Fitting an antibody Fv to a LuxR-type helix-turn-helix protein

This site poses a problem of mixed chemistry: small residues and aliphatic side chains lie among arginines, glutamines and a histidine, beside an aromatic N-terminal loop. A binder has to cover the nonpolar surface without burying polar groups unpartnered. The target was an HTH LuxR-type domain-containing protein from Micromonosporaceae, possibly just one domain of it.

Target sequence: MYFSTSDFERSVLQLMAAGHTDAAIARRHNVGKRTLERQVASLMARVGAPSRLALGAIAAQHKWIDLDRLLKDGQQEGV

Starting Fv: VH: QVQLVQSGAEVKKPGSSVKVSCKASGGTFSNYFISWVRQAPGQGLEWMGRIVLYFGTTNYAQKFQGRVTITADKSTSTAYMELSSLRSEDTAVYYCARAGYDIKYGNFNGYMDVWGQGTAVTVSS VL: DIQMTQSPSSLSASVGDRVTITCRASQSVSKWLSWYQQKPGKAPKLLIYAGDELESGVPSRFSGSGSGTDFTLTITSLQPEDFATYYCQQSFTVPFTFGQGTKVEIK

Every structure and outcome here was computed, and none was measured in an assay. H: and L: mark the binder's heavy and light chains, and unprefixed residues belong to the target. Numbering is sequential along each chain. Each mutant was built on, and compared with, the best design so far, called the incumbent.

At the start, H:F55 in CDR-H2 covered G48, P50, A54 and I58, while H:R50 hydrogen-bonded to the A45 backbone. H:F108 in CDR-H3 lay against V47 and H62, and L:F92 in CDR-L3 against R38, Q39 and S42.

The first mutant, H:R50Y/H:K104R, had a strongly negative predicted effect. It replaced the arginine bonded to A45 and a CDR-H3 lysine that only grazed Q61 and H62. Losing the arginine seemed the likelier cause, but the mutant could not be placed reliably on the target.

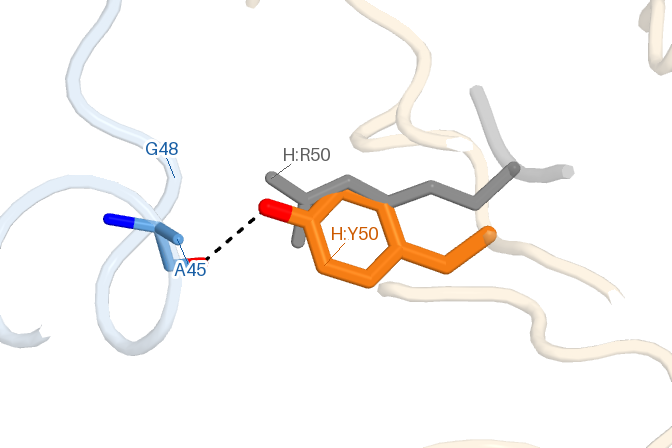
H:R50Y near A45 and G48, with the old side chain gray, the new one orange and target residues blue. Only one of the repeated predictions is pictured each time, with dashes for its possible hydrogen bonds; the text goes by what most predictions agree on, which may be fewer bonds.

With L:E53N/L:V94L, predicted binding improved, and both mutations were kept. In CDR-L3, L:V94 had scarcely reached A45, whereas the longer leucine packed against it. Neither residue at L:53 in CDR-L2 made a lasting contact, so covering the alanine was the more plausible gain. It came despite the loss of the H:G106 backbone hydrogen bond to H62.

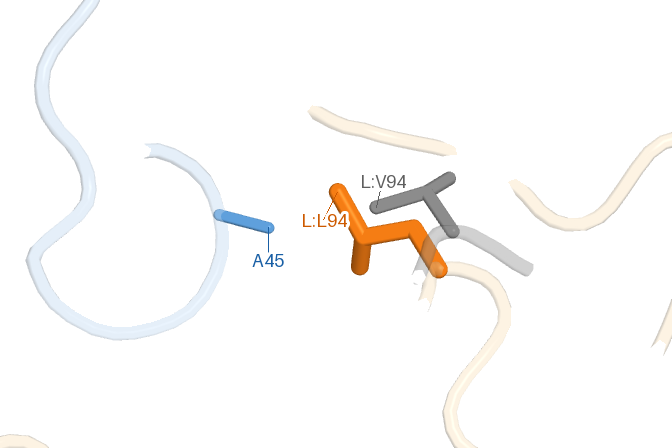
L:V94L beside A45.

H:F33Q/H:R50Y/H:F108W sharply reduced predicted binding. In CDR-H1, H:Q33 traded packing on V47 and G48 for a hydrogen bond to the R46 backbone. H:Y50 still bonded to A45, and H:W108 kept the incumbent's contacts with V47 and W64. L:F96 lost A45, but H:Y54 and H:T57 gained contacts, leaving the size of the drop unexplained.

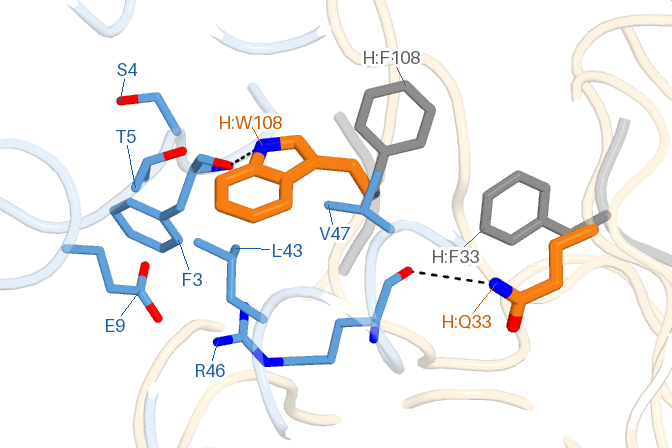
H:F108W and H:F33Q, with target residues including F3, L43, R46 and V47.

For H:F108V/L:Y49W/L:F96L, the predicted effect was negative. H:V108 kept V47 and bonded to S4 through its backbone, but no longer reached W64. Framework position L:49 shifted from Y2 to F3, and L:L96 let go of A45. H:G106 also lost S4, and H:N107 lost Y2. Shrinking two aromatics may have loosened the fit.

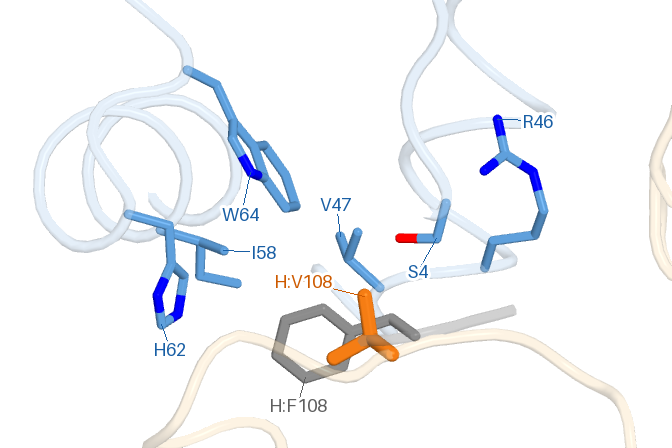
H:F108V among S4, R46, V47, I58, H62 and W64.

H:D102T/H:F108M reduced predicted binding. Position H:102 in CDR-H3 had no stable contact before or after. The methionine lay on R46 and V47 instead of V47 and W64, and the H:G106 bond to S4 disappeared. A flexible chain was perhaps a poor substitute for a ring.

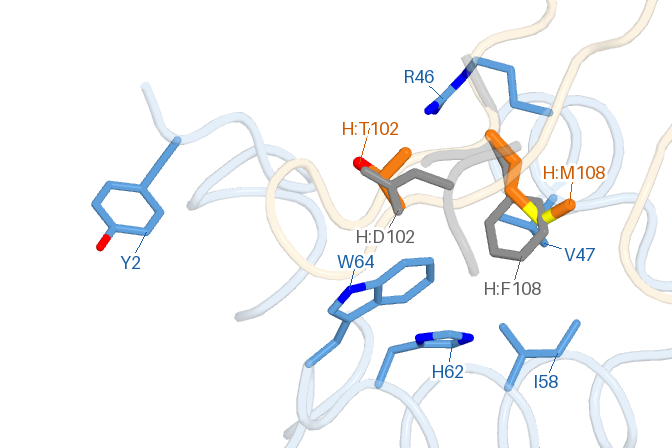
H:F108M and H:D102T, with target residues including R46, V47 and W64.

Next came H:F55Y/H:D102T, with a negative predicted effect. H:F55 had covered G48, A49, P50, A54 and I58, but tyrosine retained only I58, suggesting that this nonpolar patch accommodated a hydroxyl poorly. H:T102 again found no partner, while H:G106 lost S4 and H:N107 lost Y2.

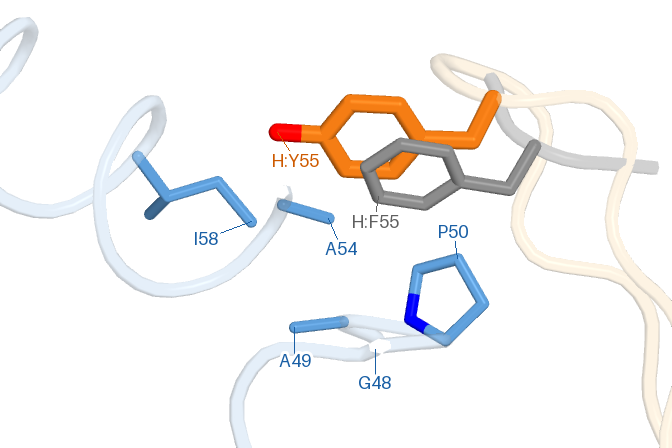
H:F55Y beside G48, A49, P50, A54 and I58.

H:F33K/H:F108Y/L:T93L improved predicted binding and became the incumbent. L:L93 packed on A41 and S42, where threonine had made no lasting contact. H:Y108 kept a ring against V47 and W64, while H:K33 gave up the phenylalanine's packing and only brushed R46, V47 and G48. Elsewhere, H:Y54 gained I58, H:T57 gained P50 and H:N107 gained F3. Leucine suits a helix face of small side chains, though its contribution was not isolated.

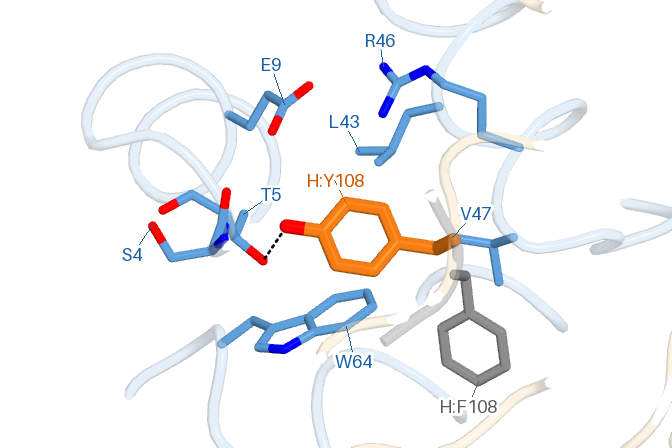
H:F108Y, with target residues including E9, R46, V47 and W64.

Under H:N107Y/L:S30H, predicted binding fell steeply. Position H:107 in CDR-H3 moved from F3 to V47. In CDR-L1, histidine turned a glancing contact with Q39 into a hydrogen bond, but L:S28 lost its backbone bond to R38 and L:F92 lost Q39. The bulkier pair may have displaced established contacts.

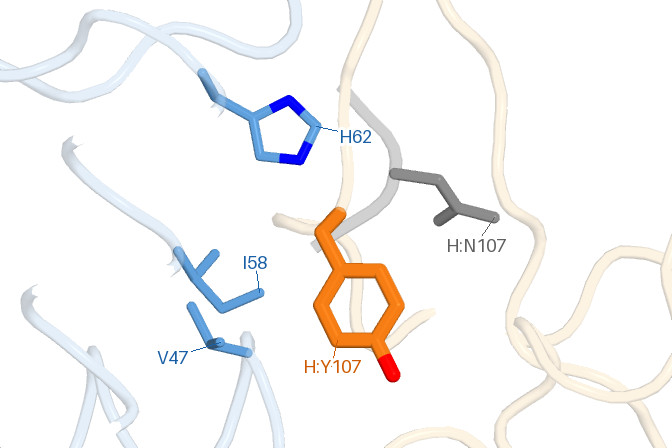
H:N107Y near V47, I58 and H62, with the old binder laid onto the new pose.

The predicted effect of L:S91G/L:L93F/L:L94I was strongly negative, and no dependable complex emerged. The two leucines had covered A41, S42 and A45, while L:S91 skimmed R46. Altered side-chain shapes or a more flexible CDR-L3 could each have spoiled that fit.

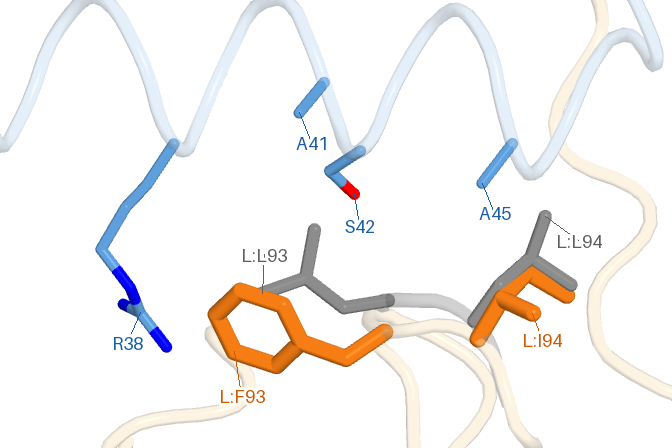
L:L93F and L:L94I laid onto the earlier pose, beside R38, A41, S42 and A45.

H:Y101N/L:S30N/L:L93E lowered predicted binding. Glutamate abandoned the packing on A41 and S42 and, despite its opposite charge, hardly met R38. H:N101 lost a faint contact with H62, and H:N107 lost F3. L:N30 hydrogen-bonded to Q39, apparently too little compensation for the lost packing.

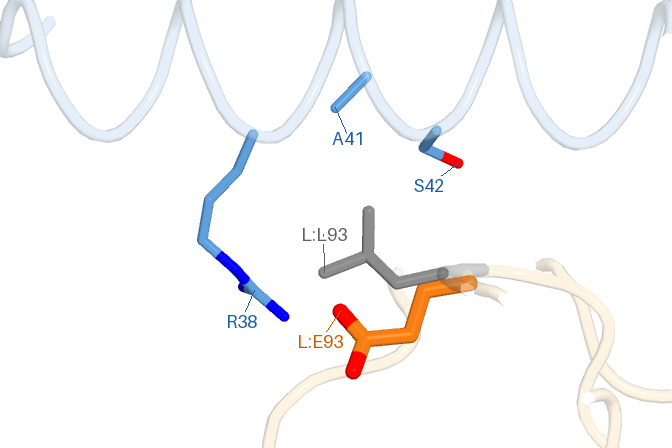
L:L93E near R38, A41 and S42.

For H:F55Y/L:F92E, predicted binding was greatly reduced, and the binding mode became uncertain. L:F92 had spanned R38, Q39 and S42, with a backbone hydrogen bond to S42. Replacing it while altering the ring over P50, A54 and I58 probably disturbed two anchors at once.

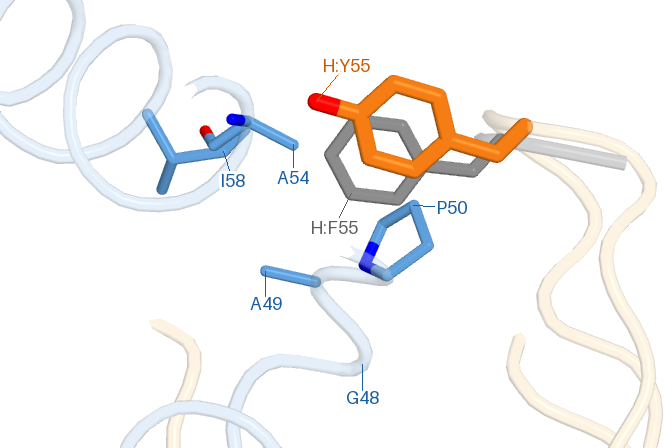
H:F55Y superposed on the earlier pose, with G48, A49, P50, A54 and I58.

H:R50I/L:Y49V/L:S91G had a large negative predicted effect and gave no trustworthy pose. An isoleucine side chain cannot reproduce the arginine's hydrogen bond to A45. Valine would also struggle to replace L:Y49, which had packed on M1 and F3 and bonded to the Y2 backbone. L:S91 had offered only a marginal contact with R46.

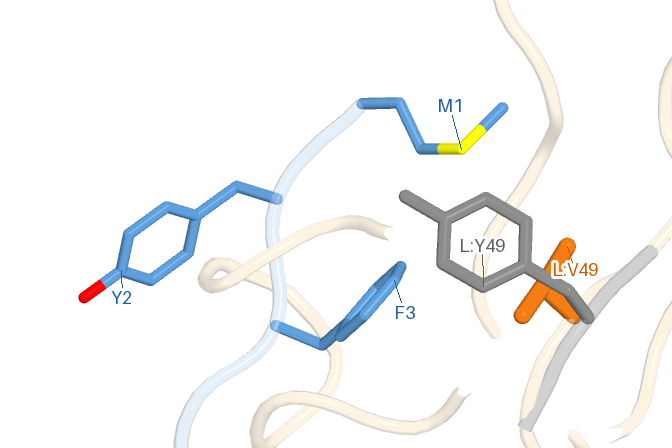
L:Y49V laid onto the earlier pose, beside M1, Y2 and F3.

With H:Y105G/L:S30D, the predicted effect was positive, and both mutations were carried forward. A CDR-H3 tyrosine without a stable partner became a glycine that grazed Y2, and aspartate, like serine, only brushed Q39. These contacts did not explain the gain. Loop freedom or attraction to the arginine-bearing helix might have contributed.

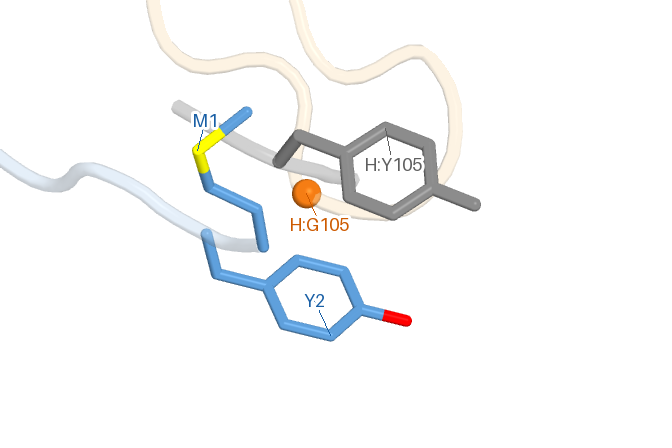
H:Y105G near M1 and Y2.

H:I103P/H:G110S left predicted binding essentially unchanged, so the incumbent stayed. H:I103 had by then lost its starting contacts, and proline restored a backbone hydrogen bond to H62. H:S110 lightly touched A45 as well as R46. H:K33 also bonded to the R46 backbone and H:N107 reached Y2, all without net benefit.

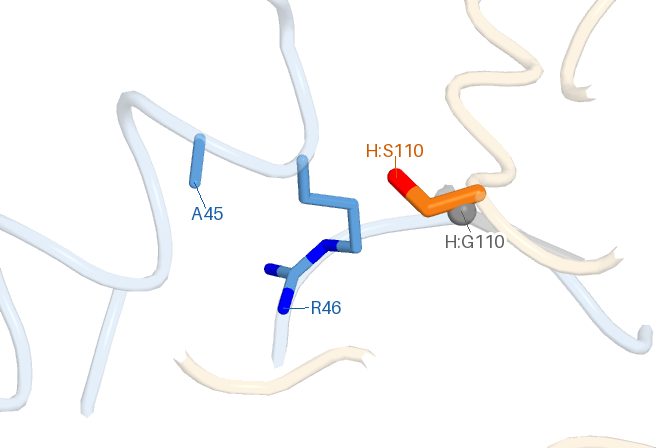
H:G110S beside A45 and R46.

H:F55N/H:N107L cut predicted binding severely, leaving no reliable model of the complex. H:N107 had rested on F3 and S4, and H:F55 on the patch around P50. Small, polar asparagine seemed ill suited to that patch, although the leucine may have shared the blame.

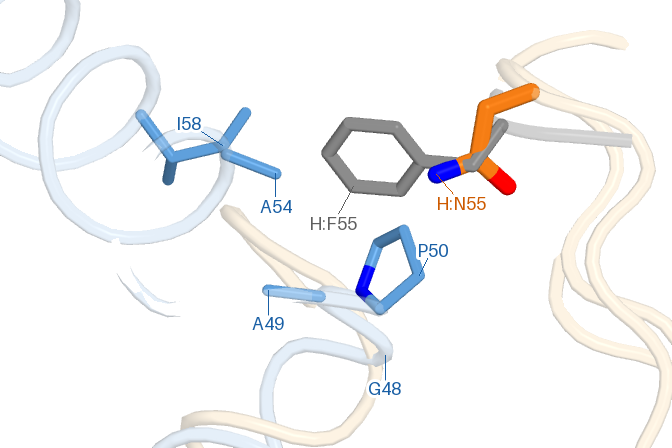
H:F55N placed on the earlier pose, with G48, A49, P50, A54 and I58.

H:G56D/H:I103P/L:G51A was predicted to be about neutral and was not kept. Neither H:56 in CDR-H2 nor L:51 in CDR-L2 engaged the target steadily before or after. H:P103 again bonded to H62, H:K33 to R46, and H:G106 regained its bond to S4. The contacts did not reveal why these additions brought no gain.

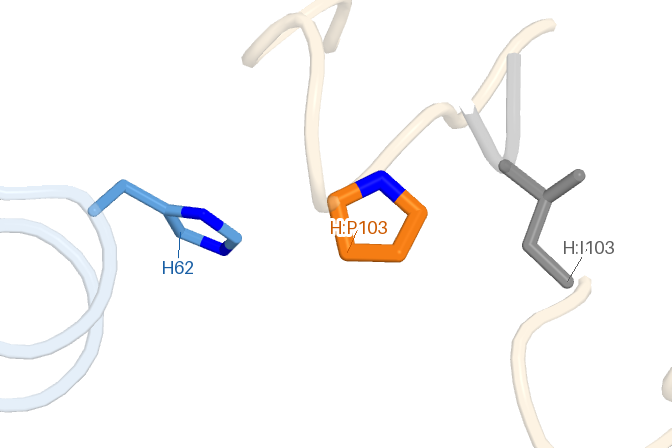
H:I103P near H62, with the old binder laid onto the new pose.

The best design overall carried H:F33K/H:Y105G/H:F108Y/L:S30D/L:E53N/L:T93L/L:V94L. Its predicted binding was greatly improved over the start, and its interface was modelled with confidence.

Final Fv: VH: QVQLVQSGAEVKKPGSSVKVSCKASGGTFSNYKISWVRQAPGQGLEWMGRIVLYFGTTNYAQKFQGRVTITADKSTSTAYMELSSLRSEDTAVYYCARAGYDIKGGNYNGYMDVWGQGTAVTVSS VL: DIQMTQSPSSLSASVGDRVTITCRASQSVDKWLSWYQQKPGKAPKLLIYAGDNLESGVPSRFSGSGSGTDFTLTITSLQPEDFATYYCQQSFLLPFTFGQGTKVEIK

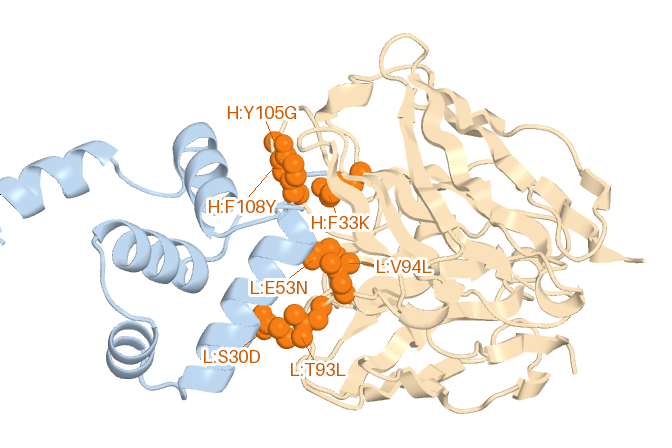
The whole final complex, with the target pale blue, the binder pale orange and side chains that differ from the start as orange spheres.

Because mutations always came in groups, the preferences at single positions remain inferences. On the heavy chain, the predictions favored phenylalanine at H:55 over the P50, A54 and I58 patch, phenylalanine or tyrosine at H:108 against V47, and arginine at H:50 facing the A45 backbone. On the light chain, they favored a nonpolar CDR-L3, with L:F92, L:L93, L:L94 and L:F96 covering the helix from R38 to A45. Hydrogen bonds from L:Q27 and L:S28 to R38 supported that surface, and L:Y49 met the target's N-terminus.

The predictions disfavored mutants that added polarity at H:55, put glutamate at L:92 or L:93, removed the ring at H:108, enlarged H:N107 or replaced H:R50. Extra hydrogen bonds did not reliably help, so they were a poor reason to give up close packing on this target's small residues.